The target is the minor capsid protein.

Target sequence: MDLYARVADHLRTLGLSTPRLTSEDRQIIQEDNPPQDNDRDVAIQGIATGQAQQDLARNRAMSPLIQVTVKNTNQAQAMDDAWRIADSFDKLPRKEKDEWVTLQSSDGSFVFENSEVYTQPRNLGKQEHDAYLYVLTIRLNITK

Starting binder sequence: SNSENFNAIILKLLNALDDLVDKGSFDTADKVVEKAIKELGIEDDPRTRRIARNLLRVVLRNQ

Structure prediction before any mutation:
Amino acid sequence: MDLYARVADHLRTLGLSTPRLTSEDRQIIQEDNPPQDNDRDVAIQGIATGQAQQDLARNRAMSPLIQVTVKNTNQAQAMDDAWRIADSFDKLPRKEKDEWVTLQSSDGSFVFENSEVYTQPRNLGKQEHDAYLYVLTIRLNITK
Amino acid sequence: SNSENFNAIILKLLNALDDLVDKGSFDTADKVVEKAIKELGIEDDPRTRRIARNLLRVVLRNQ
């Protein structure tokens, strides 16, 4: 299921100030990013236990959660990127400039119905290395 | 047969529902959904109706 790859594709369209996008496996999903900046990235991670809620053995409709973490040494950039991500995923599909903005599996492994912000961006404060951390979660309603 | 086409169904439903709403129909939500399903020639089952109703709300939110 290519769900996280399609989420990453959507994040790449947002013009974020944070220069790097990573996956939960710490694999670097880089698009023209500078070679290494561990203190400036957007990370996505699936919350497997949340989406399962142990009713999914037979369920064709699913509501997986993704956690998005924005880390940046510039707090204003971290905050702006976190809220831009939240606003962009809240209430998809959305019509923009007479076109539908949505997620779509490239291999047919899932059907995207809609998405919503599950938890709004929260400021977790200054981390080690003078980086600021914002965290949000997105609910993706899909069918397999 | 339809697994790859099923991913395209969401966008087709959005466009069909958007078109029906834009034409100013006074039909009920269920009737608009039924019309869209028939126009696209997709199976009319409870799952498809649920999806189409949800997408109709999306269309109406974007008016």
């Amino acid at each position: 299921m290519d769900l996280y790859a399609r989420v990453a594709d959507h994040l790449r369209t947002l013009g974020l100030s944070t220069p790097r996008l990573t996956s939960e496996d710490r694999q670097i999903i880089q698009e023209d990013n500078p070679p290494q900046d561990n203190d400036r990235d957007v990370a996505i991670q699936g919350i497997a236990t949340g989406q399962a809620q142990q009713d999914l053995a037979r369920n064709r409709a699913m509501s997986p959660l993704i956690q998005v973490t924005v880390k940046n040494t510039n707090q204003a950039q971290a905050m702006d990127d976190a809220w831009r991500i939240a606003d962009s995923f809240d209430k998809l599909p959305r019509k923009e400039k007479d076109e539908w903005v949505t997620l779509q599996s490239s291999d047919g492994s899932f059907v995207f119905e809609n998405s919503e912000v599950y938890t709004q961006p929260r400021n977790l404060g200054k981390q080690e290395h003078d980086a600021y951390l914002y965290v949000l979660t997105i609910r993706l309603n899909i069918t397999k | 047969s339809n697994s790859e086409n099923f991913n395209a169904i969401i966008l087709k439903l959005l466009n069909a529902l958007d078109d029906l709403v834009d034409k100013g129909s006074f039909d009920t939500a269920d009737k608009v959904v039924e019309k869209a399903i028939k126009e696209l020639g997709i199976e009319d089952d409870p799952r498809t109706r649920r999806i189409a109703r949800n997408l109709l709300r999306v269309v109406l939110r974007n008016q």

All structures and binding effects described here are computed predictions, not laboratory measurements.

The first design carries L14S, R50S, I51M and R61G and is predicted to impair binding. In the starting binder, L14 rests against target P93 and W100, R50 and I51 meet target E113, and R61 hydrogen-bonds to the target backbone at K91 and P93. The mutant cannot be placed reliably, but losing a hydrophobic side chain and two arginines plausibly costs both packing and polar bonds. The start remains the working design.

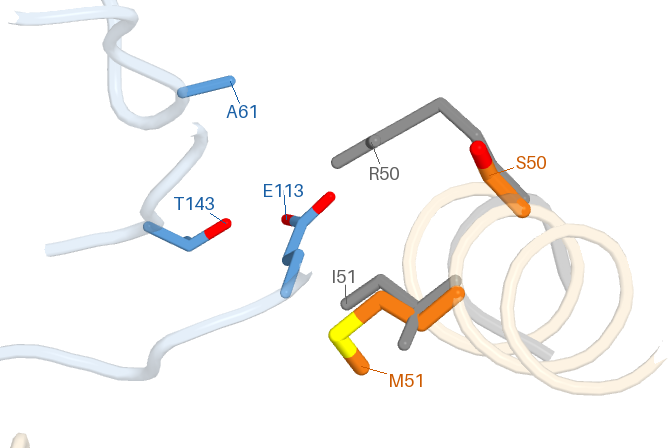
R50S and I51M laid onto the earlier pose near target E113 and T143, with old side chains gray, new ones orange and target residues blue. Only one of the repeated predictions is pictured each time, with dashes for its possible hydrogen bonds; some don't hold up in repeat predictions, and the text doesn't count them.

Combining L11V, L14A, R47I and R61H is also predicted to diminish binding. The two helix 1 leucines normally cover target W100, while on helix 3, R47 lies against target T143 and R61 against target K91. No dependable pose emerges, though smaller side chains may leave the tryptophan poorly covered. The mutations are dropped.

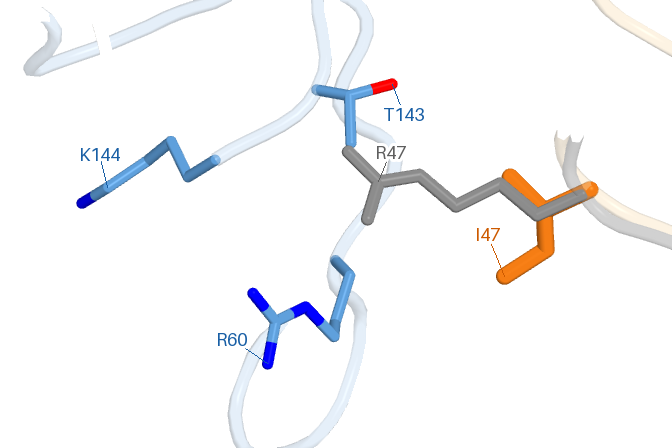
R47I laid onto the earlier pose, with target R60, T143 and K144.

N7G with I10V is predicted to improve binding and becomes the working design. Binder N7 gives up a backbone hydrogen bond to target Q104, and the glycine only brushes the target stretch from Q104 to V111. Binder V10 keeps the contact with target V111, which binder I51 now shares, and binder L55 reaches target E113. Smaller side chains may let helix 1 settle closer, although neither mutation is tested alone.

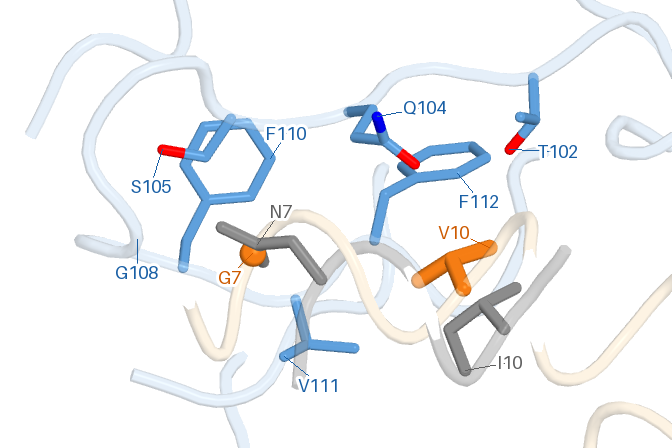
N7G and I10V beside target Q104, S105, G108 and V111.

Pairing G7N with R61V is predicted to impair binding, so neither is kept. The restored asparagine hydrogen-bonds to the backbone of target S105, but V61 makes no lasting contact where arginine bonded to target K91 and P93. Valine's side chain cannot donate such bonds, which may explain the result, though losing the glycine could also contribute.

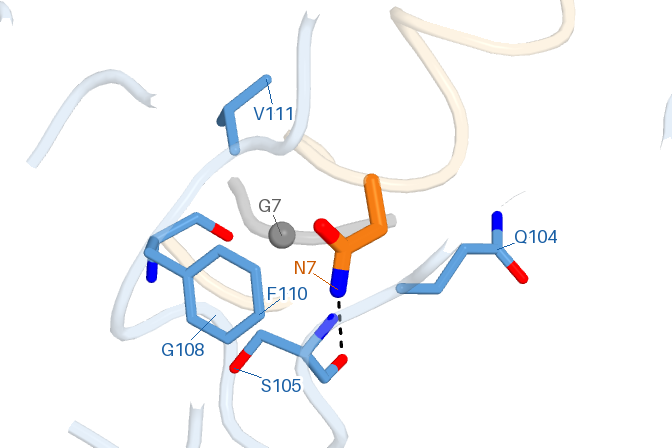
G7N beside target Q104, S105 and G108.

A design with G7V, L14F, N15Y and N62Q is predicted to diminish binding sharply and is set aside. In the working design, L14, N15 and N62 all border target W100, and N62 bonds to the backbone of target K95. Every replacement is larger, so crowding is a reasonable guess, but there is no trustworthy pose to confirm it.

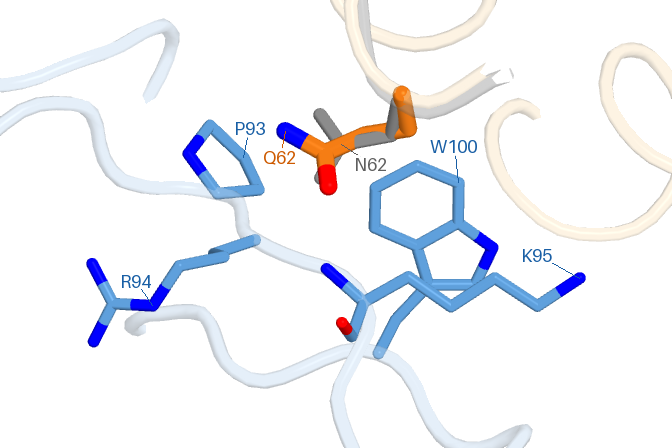
N62Q superimposed on the earlier pose near target R94, K95 and W100.

Together, L11Y and R47H are predicted to impair binding. Binder L11 only grazes target W100 and Q104, whereas R47 hydrogen-bonds to target N59 and leans on target T143. The new rings may fit less easily than the flexible chains they replace, but their placement is too uncertain to tell. The working design stands.

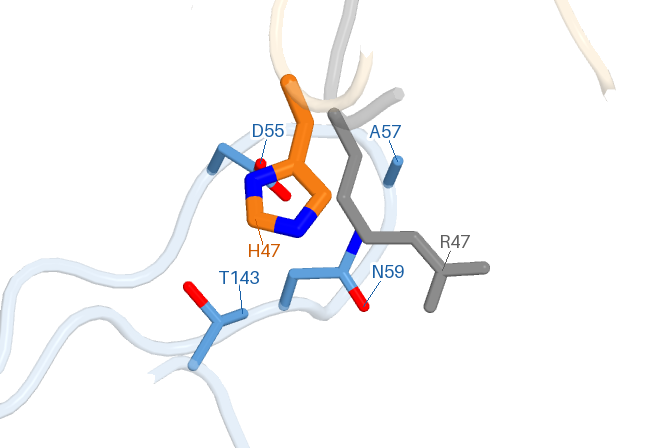
R47H with target D55, A57, N59 and T143.

The set N5Y, A8R, I9N and R47E is predicted to boost binding greatly, and all four are carried forward. Where A8 hardly reached target Q104, R8 bonds to it through its own backbone and also bonds to the backbone of target S106 and D107. Binder G7 gains a backbone-to-backbone hydrogen bond with target S105, and the V10 backbone bonds to target Q104. This network appears to outweigh what binder positions 5, 9 and 47 give up at target G108, V111, N59 and T143.

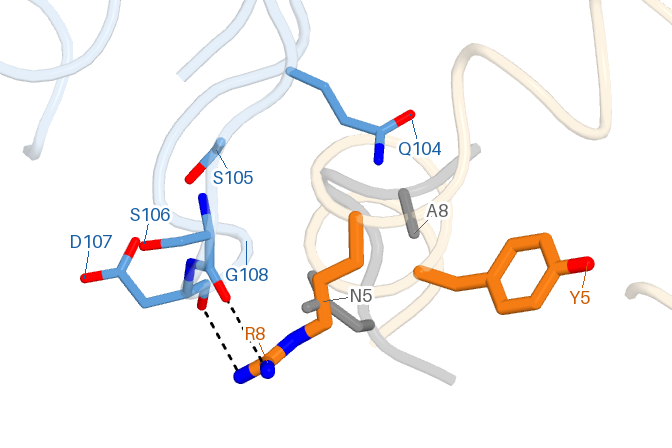
A8R and N5Y along the target loop from Q104 to G108.

Adding S3L and E4A is predicted to improve binding further, giving a new working design. Near the start of helix 1, S3 only skimmed the target, whereas L3 lies against target N59 and T143. Binder A4 loosens the contact that glutamate made with target G108. The extra surface buried by leucine is a likely benefit, although the two effects are not separated.

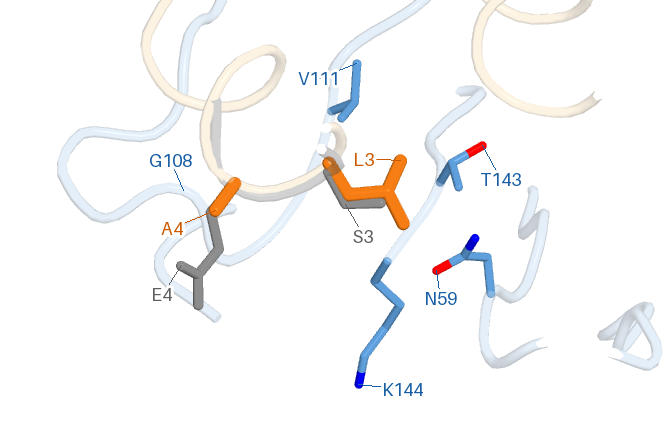
S3L and E4A near target N59, G108 and T143.

Introducing N9E, I51K, L55N and V58W is predicted to impair binding severely, and the design is discarded. On helix 3, I51 normally contacts target T143, L55 target E113, and V58 target P93 and W100. The mutant's position is unresolved, but polar replacements may weaken this hydrophobic face, and tryptophan may be too large for the valine's place.

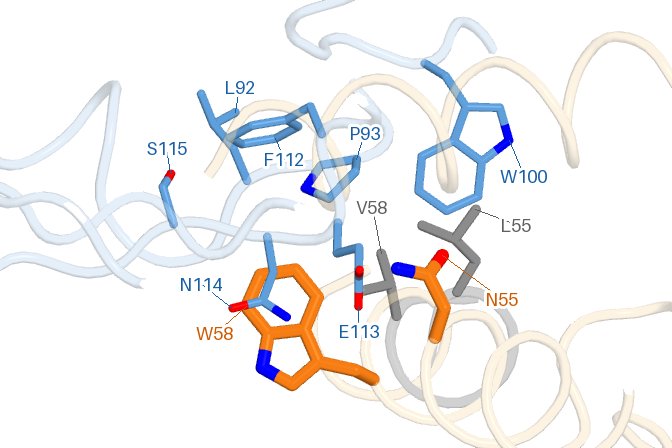
V58W and L55N laid onto the earlier pose near target P93, W100 and E113.

The combination of F6M, L11R, K31E and V58A is predicted to boost binding and is adopted. Like leucine, R11 contacts target T102 and Q104, but it trades packing against target W100 for a hydrogen bond to that residue's backbone, a role suited to a long donor side chain. Binder M6 stays on target V111, and A58 keeps target P93 while releasing W100. Position 31, on helix 2, has no stable contact before or after. The arginine's new bond is one plausible source of the gain.

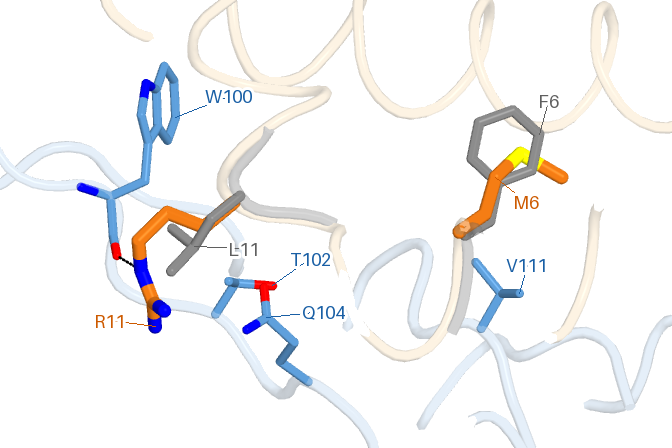
L11R and F6M with target W100, T102, Q104 and V111.

L3M with E47R is predicted to leave binding essentially unchanged, and the pair is not retained. Methionine preserves leucine's contacts with target V111 and T143 but not N59. Binder E47, which by now hydrogen-bonds to target N59, gives way to an arginine resting on target T143. This edge of the interface seems to accept either charge.

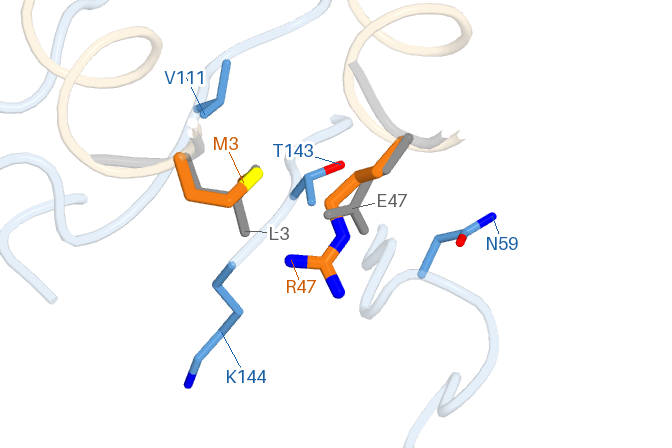
L3M and E47R near target N59, V111 and T143.

The design bearing N9L, D18E, E47D and N62S is predicted to diminish binding greatly and is rejected. Binder D18 normally forms a salt bridge with target K95 and a hydrogen bond with target W100, E47 bonds to target N59, and N62 to the target K95 backbone. Their replacements stay polar but change in length, suggesting that reach matters, although no reliable complex is available to show it.

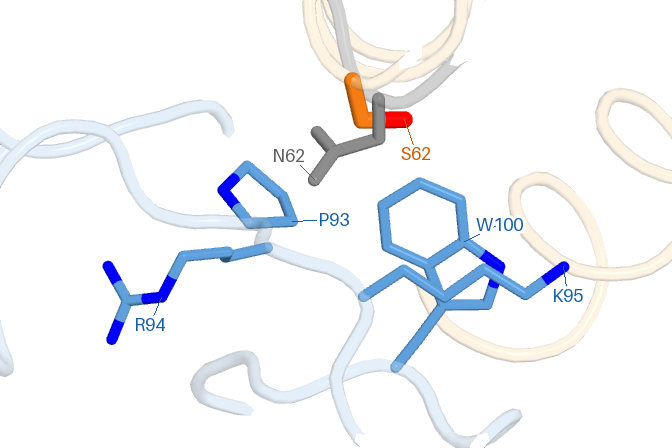
N62S superimposed on the earlier pose near target R94, K95 and W100.

R50L and L55Y together are predicted to impair binding strongly. Both sites face target E113, with R50 forming a salt bridge to it as well as a hydrogen bond to target T143. Leucine can do neither, and tyrosine adds bulk nearby. Either could be responsible, since the mutant's pose is uncertain, and both are left behind.

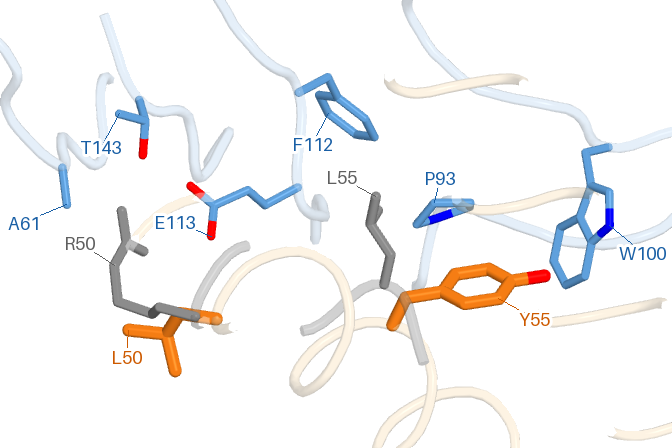
L55Y and R50L laid onto the earlier pose near target F112, E113 and T143.

With A4E and R8K, predicted binding stays about level, and the working design is unchanged. Either residue at binder position 4 touches target G108. Binder K8 keeps the backbone hydrogen bond to target Q104 and lies along target S106 and D107, now also reaching G108. Lysine, likewise long and positive, appears to be an adequate substitute.

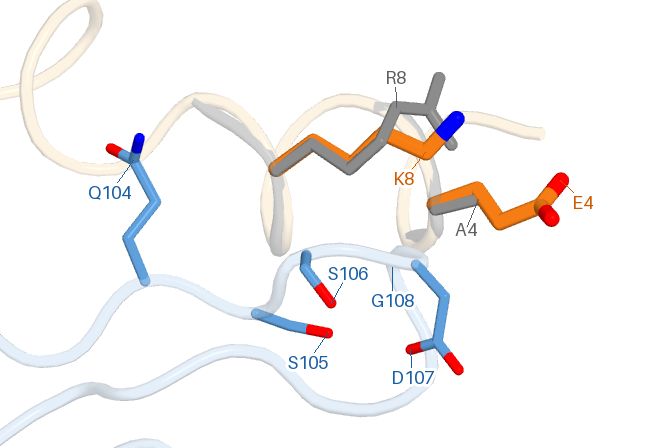
R8K and A4E beside target Q104, S106, D107 and G108.

Making L3V, R11Q, E47K and L56A is predicted to diminish binding steeply, so none is kept. The shorter V3 loses leucine's hold on target N59, V111 and T143. Binder Q11 keeps arginine's hydrogen bonds but not its packing against target T102 and Q104, and K47 lacks the hydrogen bond to target N59. Binder position 56 stays out of steady contact. Because G7 also loses its bond to target S105, helix 1 may be less well seated overall.

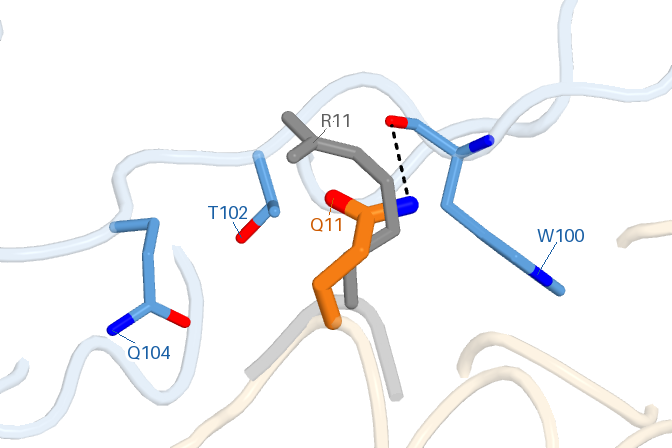
R11Q with target W100, T102 and Q104.

A design combining G7Q, R11I, D18T and N62Q is predicted to impair binding heavily and is dropped. Binder Q7 spreads over target G108 to V111, but the backbone bond to target S105 disappears. Binder I11 lacks arginine's hydrogen bonds, and T18 loses the salt bridge to target K95, while Q62 behaves much like asparagine. The added packing apparently cannot repay the lost polar bonds.

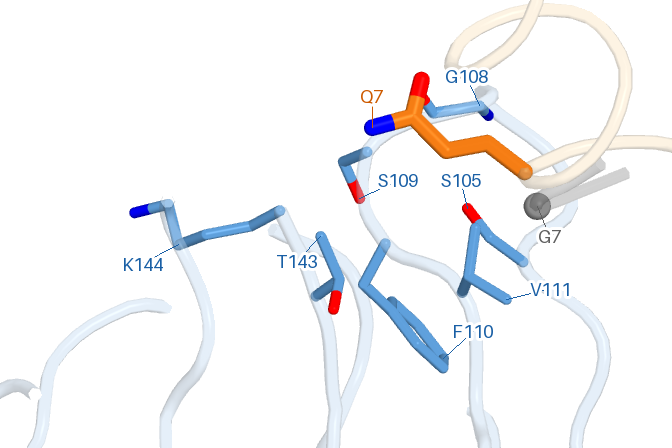
G7Q beside target S105, G108, S109, F110 and V111.

G7K with R61M is predicted to diminish binding greatly and is not adopted. Binder K7 reaches target G108 to V111 and K144, yet the bond to target S105 is again lost, and binder L3 and M6 leave target V111. Binder M61 still touches target K91 but loses the hydrogen bonds. A long side chain at position 7 may wedge helix 1 away, though its effect cannot be separated from that of R61M.

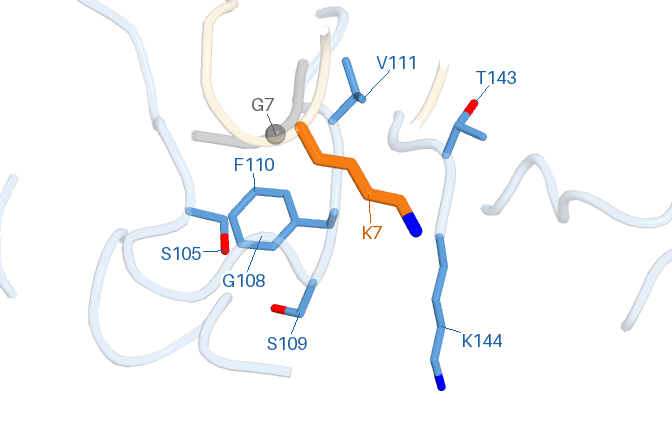
G7K beside target S105, G108, V111 and K144.

The best design overall carries S3L, E4A, N5Y, F6M, N7G, A8R, I9N, I10V, L11R, K31E, R47E and V58A, and it is predicted to bind far better than the start.

Final binder sequence: SNLAYMGRNVRKLLNALDDLVDKGSFDTADEVVEKAIKELGIEDDPETRRIARNLLRAVLRNQ

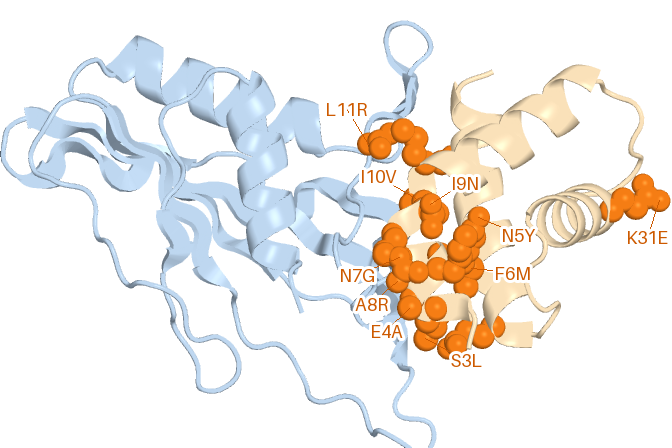
The final complex, with the target pale blue, the binder pale orange and side chains that differ from the start as orange spheres.

The predictions favor a binder whose helix 1 lies close along the target loop from T102 to G108. That means glycine at binder position 7, a long positive residue at 8, arginine at 11, and leucine or methionine at 3 to reach target V111 and T143. Around target P93 and W100, they favor modest hydrophobic side chains at binder positions 14, 58 and 59, bordered by D18 for the salt bridge to target K95 and by R61 and N62 for bonds to the target backbone. Target E113 is best matched by binder R50, with aliphatic residues at 51 and 55.

Because mutations are tested in groups, these preferences are inferences. The predictions argue against adding a side chain at binder position 7, crowding target W100 with aromatic rings, making the hydrophobic face of helix 3 polar, and removing the arginines at binder positions 50 and 61.